# Side-chain swaps in a minibinder against a polymerase nucleotidyl transferase domain

Target sequence: MTSSITVESVILFDSYARNQHGEWSDIDVLVISDKFENMNILERFRLMMEYKVGKIQAFAYTYRELVSMVKKGNPLALSALIEGKPLFLSSRVKRLIERAKQNYYRIGRTWHSK

Starting binder sequence: NNSDEEELRRLRIFIAAISTGALFLKKRKSGASPEILRQLRSKFEDLAEQVEDDPEFREALERLEELMQ

The predicted pose of the binder on its target:
Amino acid sequence: MTSSITVESVILFDSYARNQHGEWSDIDVLVISDKFENMNILERFRLMMEYKVGKIQAFAYTYRELVSMVKKGNPLALSALIEGKPLFLSSRVKRLIERAKQNYYRIGRTWHSK
Amino acid sequence: NNSDEEELRRLRIFIAAISTGALFLKKRKSGASPEILRQLRSKFEDLAEQVEDDPEFREALERLEELMQ
């Protein structure tokens, strides 16, 4: 009856993969929403398009996709969840963050499972 | 009905607001002029005003605005 929450978490993070001419951005955006479930990659790209005034990169995933990425040790997910600055977190994403911190750690530029 | 289309439109505005605020933070760190920072803040505020009636959008927007202080 009541529609689900449109966005359940937003996290600012540093991808570390962008180091060119001091334009290396220390800020990328992860948006977590189940509204992405029925969007193909082109539709998500159109929603996340780069703005004319900057090169901020936004990444859009559902909760289930993020859980799978954590299980696989995906570096983007781990960087966002473990080292990111949350603007807003749902309870289940907060728990996913804690699980990620329990199961992974970084040495240098490489993530390792515990 | 068109509730899904309206939700997507509002989500698009929210993402634009968040991205504009993140760009403000990036530009301030790199030493951008006060005029550039003022324009980005104004754009952020205009976008945020359009969607801040949603409590979850508001929470994220307020947190970002705090960082932009």

The target was a polymerase nucleotidyl transferase domain-containing protein from the TACK group, and the site was largely hydrophobic. Helix 1 of the 69-residue binder lay across target V7, V10, V29, F36, M39, L47 and I56, while helix 3 covered target I5 to V7, K85, L87 and F88.

All structures here were computed, and each effect came from comparing predicted interfaces, with nothing measured in the lab. Each variant was judged against the parent sequence, meaning the best design up to that point. Swaps were always in the binder, and target residues are labelled as such.

## Helix 1 and the hydrophobic face

The first variant combined E7K and K29G. E7 had formed a salt bridge with target K35, while K29 had no lasting partner. The pair was predicted to destabilize the complex. K7 only grazed target S4, and the binder shifted, losing packing on target V10 and V29. Reversing the charge probably hurt, though glycine may also have weakened the helix.

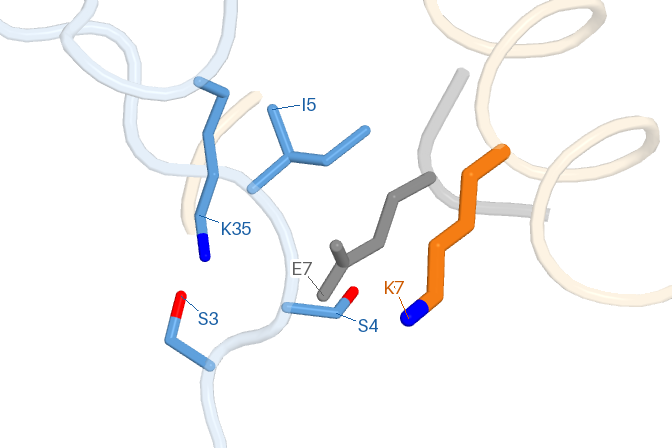
E7K beside target S4 and K35, with the old side chain gray, the new one orange and target residues blue. Throughout, dashed lines are the polar contacts of just the one model drawn; some don't hold up in repeat predictions, and the text doesn't count them.

F14V replaced an aromatic ring that rested on target V7 and V10. This swap was predicted to be damaging. V14 made no consistent contact, and although I18 picked up target V10, valine was apparently too short to fill the ring's place.

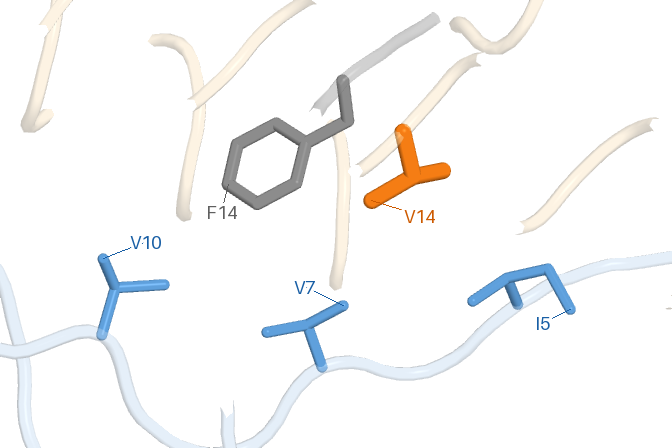
F14V with target I5, V7 and V10.

Next came L11H and A16I, at positions that had touched target F36 and Y51, respectively. Together they were predicted to destabilize the complex. In a shifted pose, H11 met target M39 and I16 met target M49. A polar histidine may have suited the greasy patch poorly, or the bulkier isoleucine may have displaced the helix.

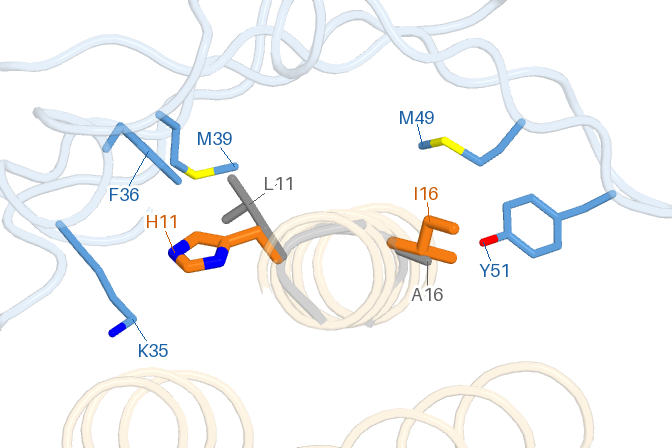
L11H and A16I near target F36, M39, M49 and Y51, with the old binder laid onto the new pose.

## The far end of helix 1 and the helix 3 patch

K26R lengthened a helix 1 residue that had only brushed target I27, K55 and I56, and came with E56Y, at a helix 3 position lying on target I5 and F88. The combination was predicted to stabilize the complex and became the parent sequence. R26 settled against target K55, while Y56 kept the glutamate's partners. An aromatic ring plausibly suited those nonpolar neighbours better than a carboxylate, though this variant did not separate the two swaps.

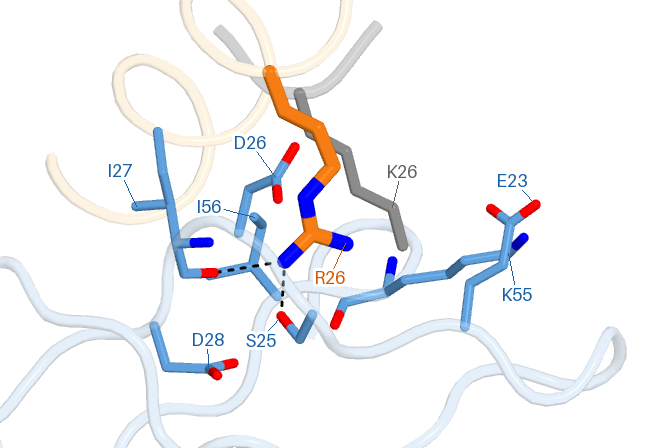
K26R among target D26, I27, K55 and I56.

S30R in helix 1 and E52L in a loop changed two residues with no regular contact with the target. They were predicted to be advantageous, and both were carried forward. R30 formed a salt bridge with target D26, L52 stayed off the interface, and binder D54 gained a hydrogen bond to target T6. The new charge pair was a likely contributor, but an indirect effect of L52 could not be excluded.

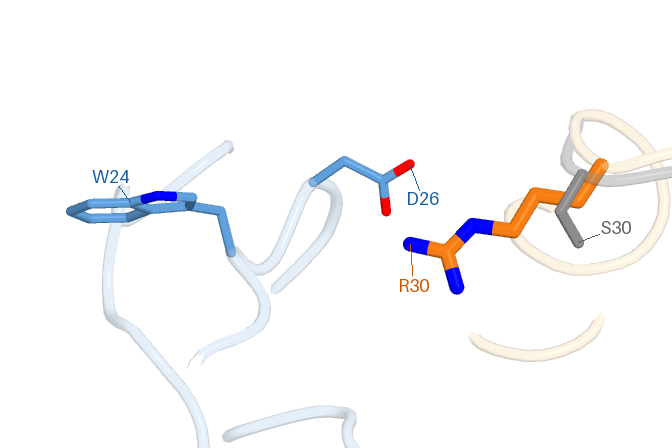
S30R with target W24 and D26.

R12I and R26I exchanged two arginines for isoleucine. In the parent sequence, R12 lay on target L47 and Y51 and paired with target E50. R26 by now had a salt bridge to target D26, plus hydrogen bonds to target S25 and the backbone of target I27 and K55. The variant was predicted to be severely damaging. I12 retained the packing and I26 touched target I27, but the polar links vanished and the pose moved. Those links had probably helped hold the helix in register.

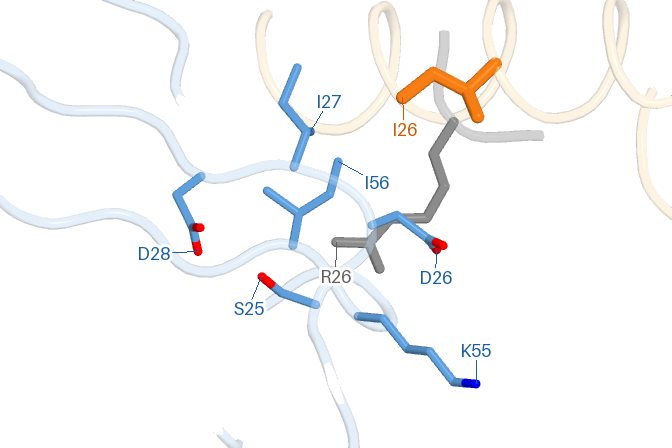
R26I near target S25, D26, I27 and K55.

L23Q altered a helix 1 contact with target I56, and Y56M replaced the ring on target I5 and F88. This pair was predicted to destabilize the complex. Q23 touched target V53 and I56, M56 lay against target T6 and F88, and D54 lost its hydrogen bond. Either an amide among nonpolar groups or a flexible chain in place of a flat ring could have been responsible.

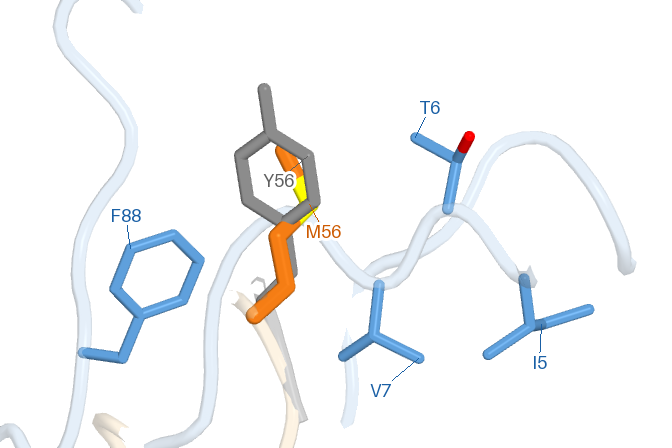
Y56M with target I5, T6 and F88.

L11F and L64I changed two leucines, the first touching target F36 and L47 and the second, in helix 3, touching target L87. Strong destabilization was predicted. F11 kept target F36 and I64 kept target L87, but I15, I18 and A22 came away from target L47, V29 and I56. Both swaps preserved hydrophobicity, which suggested that shape mattered at one or both positions.

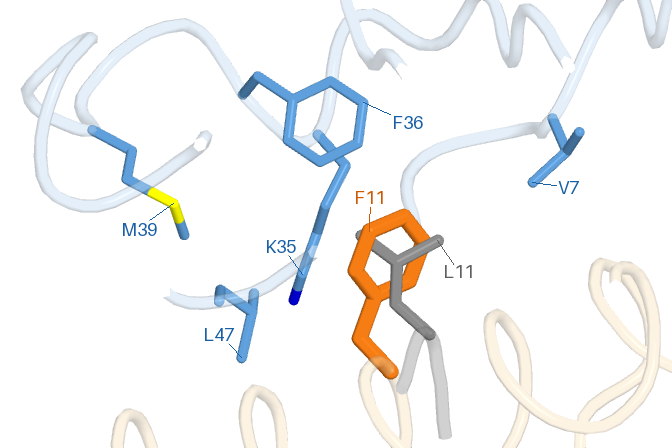
L11F beside target F36, M39 and L47.

E59A trimmed a helix 3 glutamate that leaned on target F88. It was predicted to stabilize the complex and joined the parent sequence. A59 still touched that ring, Y56 gained target V7, and R26 added a hydrogen bond to the backbone of target G54. Alanine likely preserved the packing without the cost of holding a charge against an aromatic surface.

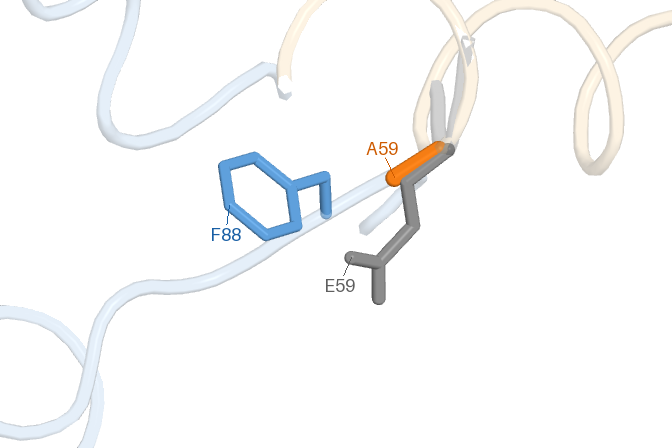
E59A next to target F88.

## Around target I5, T6 and V7

R12L was paired with Y56E. R12 had touched target L47 and bridged to target E50, while Y56 covered target I5, V7 and F88. The swaps were predicted to destabilize the complex greatly. L12 lay on target L47 and Y51 without the salt bridge, and E56 scarcely reached the tyrosine's partners. Both losses probably contributed.

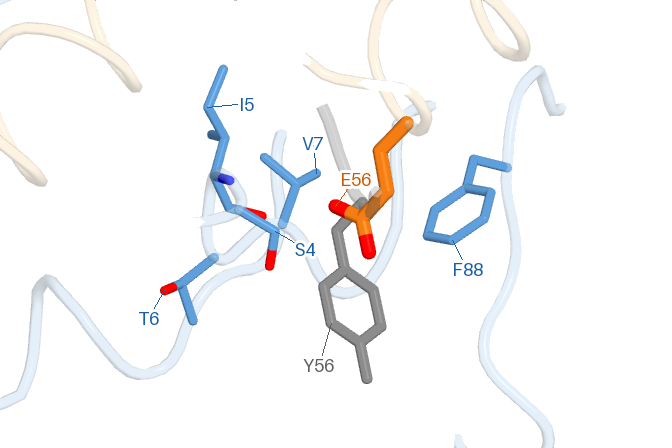
Y56E with target I5, V7 and F88.

Y56E was also combined with F57I, changing both that tyrosine and the adjacent ring, which sat on target T6 and V7. The predicted effect was highly damaging. E56 held only target F88, I57 moved onto target I5 and V7, and D54 let go of target T6. The smaller side chains seemed unable to cover this stretch as the two rings had.

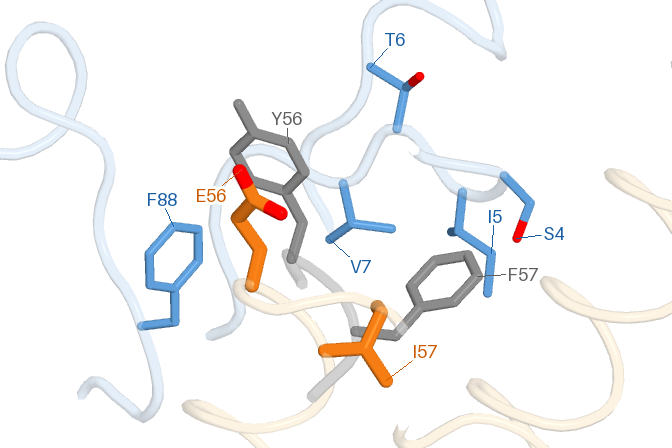
Y56E and F57I near target I5, T6, V7 and F88.

Another variant put Y56E, at the same hydrophobic patch, together with K43R, in helix 2 at the fringe of target V53. It was predicted to destabilize the complex sharply. R43 remained just as peripheral, while E56 touched target I5 and F88 but missed target V7. Since K43R was conservative, and every variant containing Y56E fared much worse, losing the tyrosine was the likelier cause.

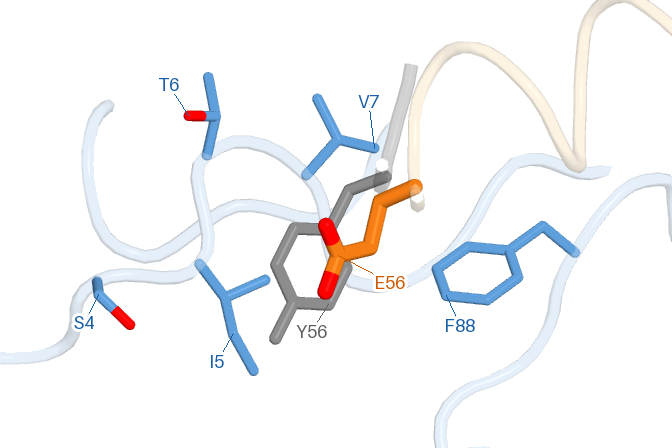
Y56E beside target I5, T6, V7 and F88.

F57V alone shrank the side chain lying on target T6 and V7, and was predicted to be very damaging. V57 touched target I5 instead, and helix 1 contacts changed too, with I18 leaving target V10 and S19 leaving target I56. The phenylalanine appeared to help seat the binder well beyond its own neighbourhood.

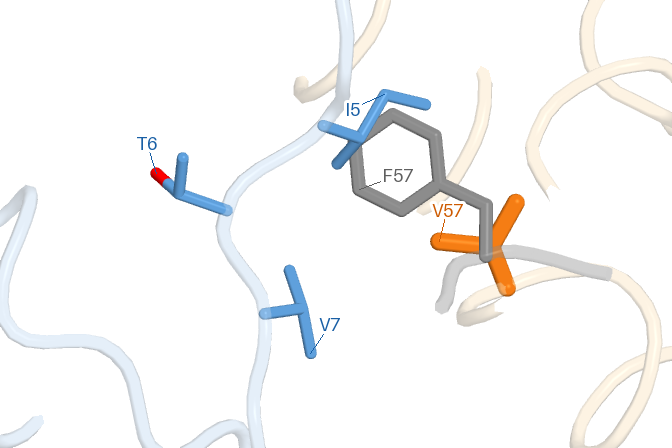
F57V with target I5, T6 and V7.

L11F returned alongside the loop swap D54T. L11 had rested on target F36, and D54 had hydrogen-bonded to target T6. The variant was predicted to destabilize the complex. F11 reached target I5, V7, V31, F36, L47 and M48, and T54 bonded to target S4, but L8 lost target M39 and I15 lost target L47. That I15 contact disappeared in both L11F variants, so the ring may have gained room at its neighbours' expense.

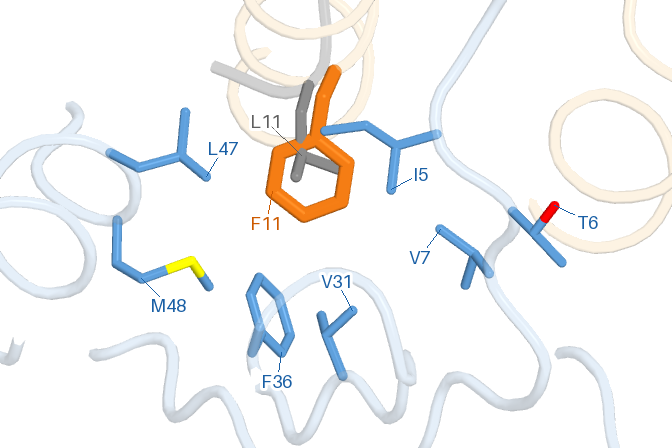
L11F among target I5, V7, V31, F36, L47 and M48.

## The middle of helix 1

R12L and S19M changed the arginine paired with target E50 and a small serine against target I56. Together they were predicted to be severely damaging. L12 lay on target L47 and Y51, and M19 spread over target Y51 to V53 and I56 to A58. This extra packing apparently could not offset losing the salt bridge and the contacts of I15 with target L47 and A22 with target I56.

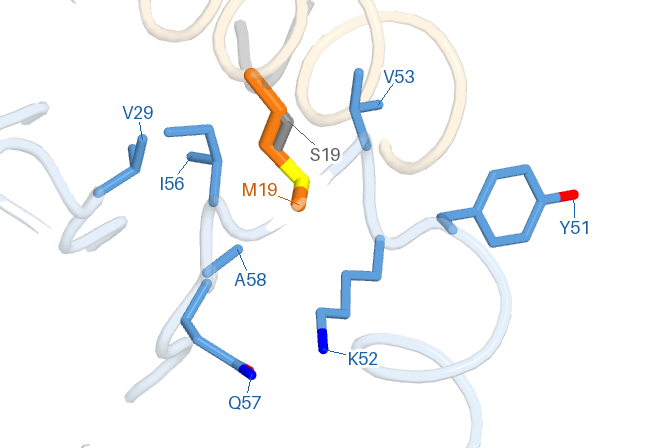
S19M near target Y51, K52, V53, I56, Q57 and A58.

S19M was then made by itself, at the same contact with target I56. It was predicted to be damaging, though less so than with R12L. M19 reached target K52, V53, I56 and A58, while L23 lost target G54 and R26 lost its bond to target I27. Methionine probably crowded this loop, and the milder outcome implied that R12L had added harm of its own.

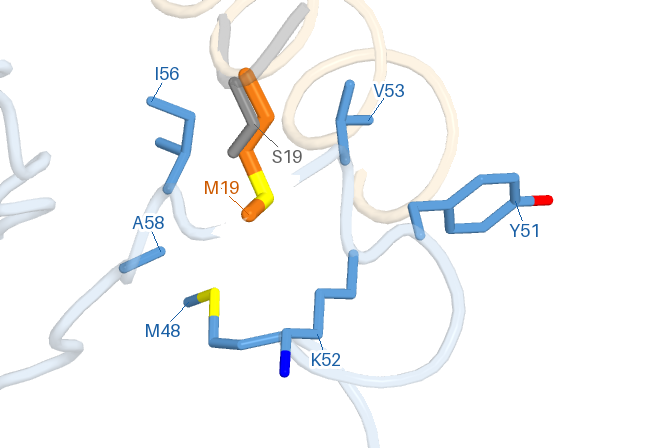
S19M with target K52, V53, I56 and A58.

## The edges of the site

F57R and R63F both fell in helix 3. F57 had covered target T6 and V7, while R63 lay on target L87, close to the like charge of target K85. A large destabilization was predicted. F63 kept target L87, but R57 only skimmed target T6. Any relief from charge repulsion was probably outweighed by losing the ring at 57, consistent with F57V.

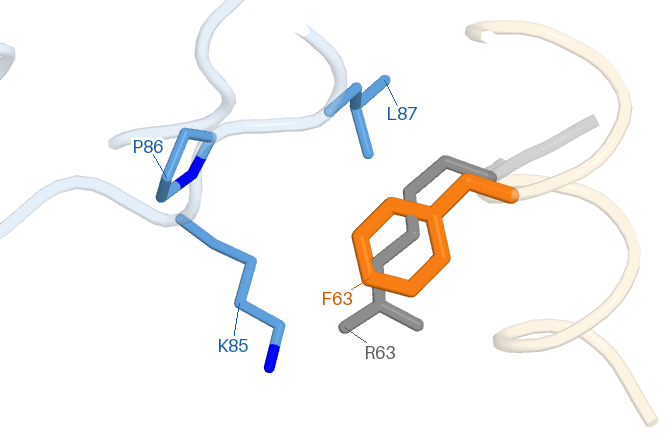
R63F beside target K85, P86 and L87.

E7Q neutralized the partner of target K35, and L25R replaced a helix 1 leucine in faint contact with target L12 and I27. The pair was predicted to be strongly damaging. Q7 touched target I5 and made a hydrogen bond to target K35 in place of the salt bridge, while R25 pressed against target K85. Weaker attraction at one edge and new repulsion at the other were both plausible causes.

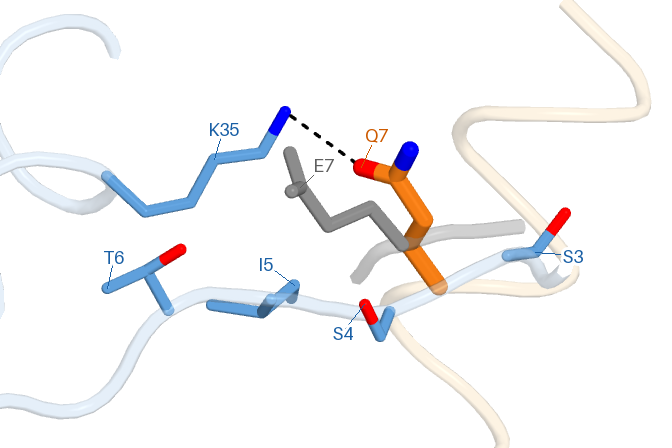
E7Q with target I5 and K35.

## What this target wants from a binder

The best design carried K26R, S30R, E52L, E56Y and E59A. It was predicted to form a much more stable complex than the starting binder, with a confidently modelled interface.

Final binder sequence: NNSDEEELRRLRIFIAAISTGALFLRKRKRGASPEILRQLRSKFEDLAEQVLDDPYFRAALERLEELMQ

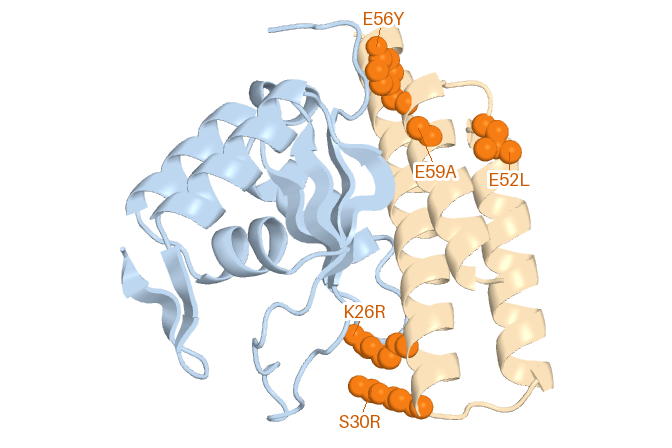
The whole final complex, with the target pale blue, the binder pale orange and side chains that differ from the start as orange spheres.

The predictions favored a hydrophobic centre built from binder L11, F14, I15, I18 and L23, with aromatic rings at 56 and 57 covering target I5 to V7 and F88. Single swaps gave the clearest support for keeping F14 and F57 and for a small, uncharged residue at 59. Around that centre, they favored complementary charges: E7 facing target K35, R12 facing target E50, and R26 and R30 facing target D26, although this evidence came from paired swaps.

The changes to avoid, by these predictions, were shrinking the aromatic residues or replacing them with charged ones, giving up salt bridges for hydrophobic packing, and adding bulk at 19 or, less certainly, at 11. A side chain that touched more of the target did not improve the predicted complex when its neighbours lost their own contacts.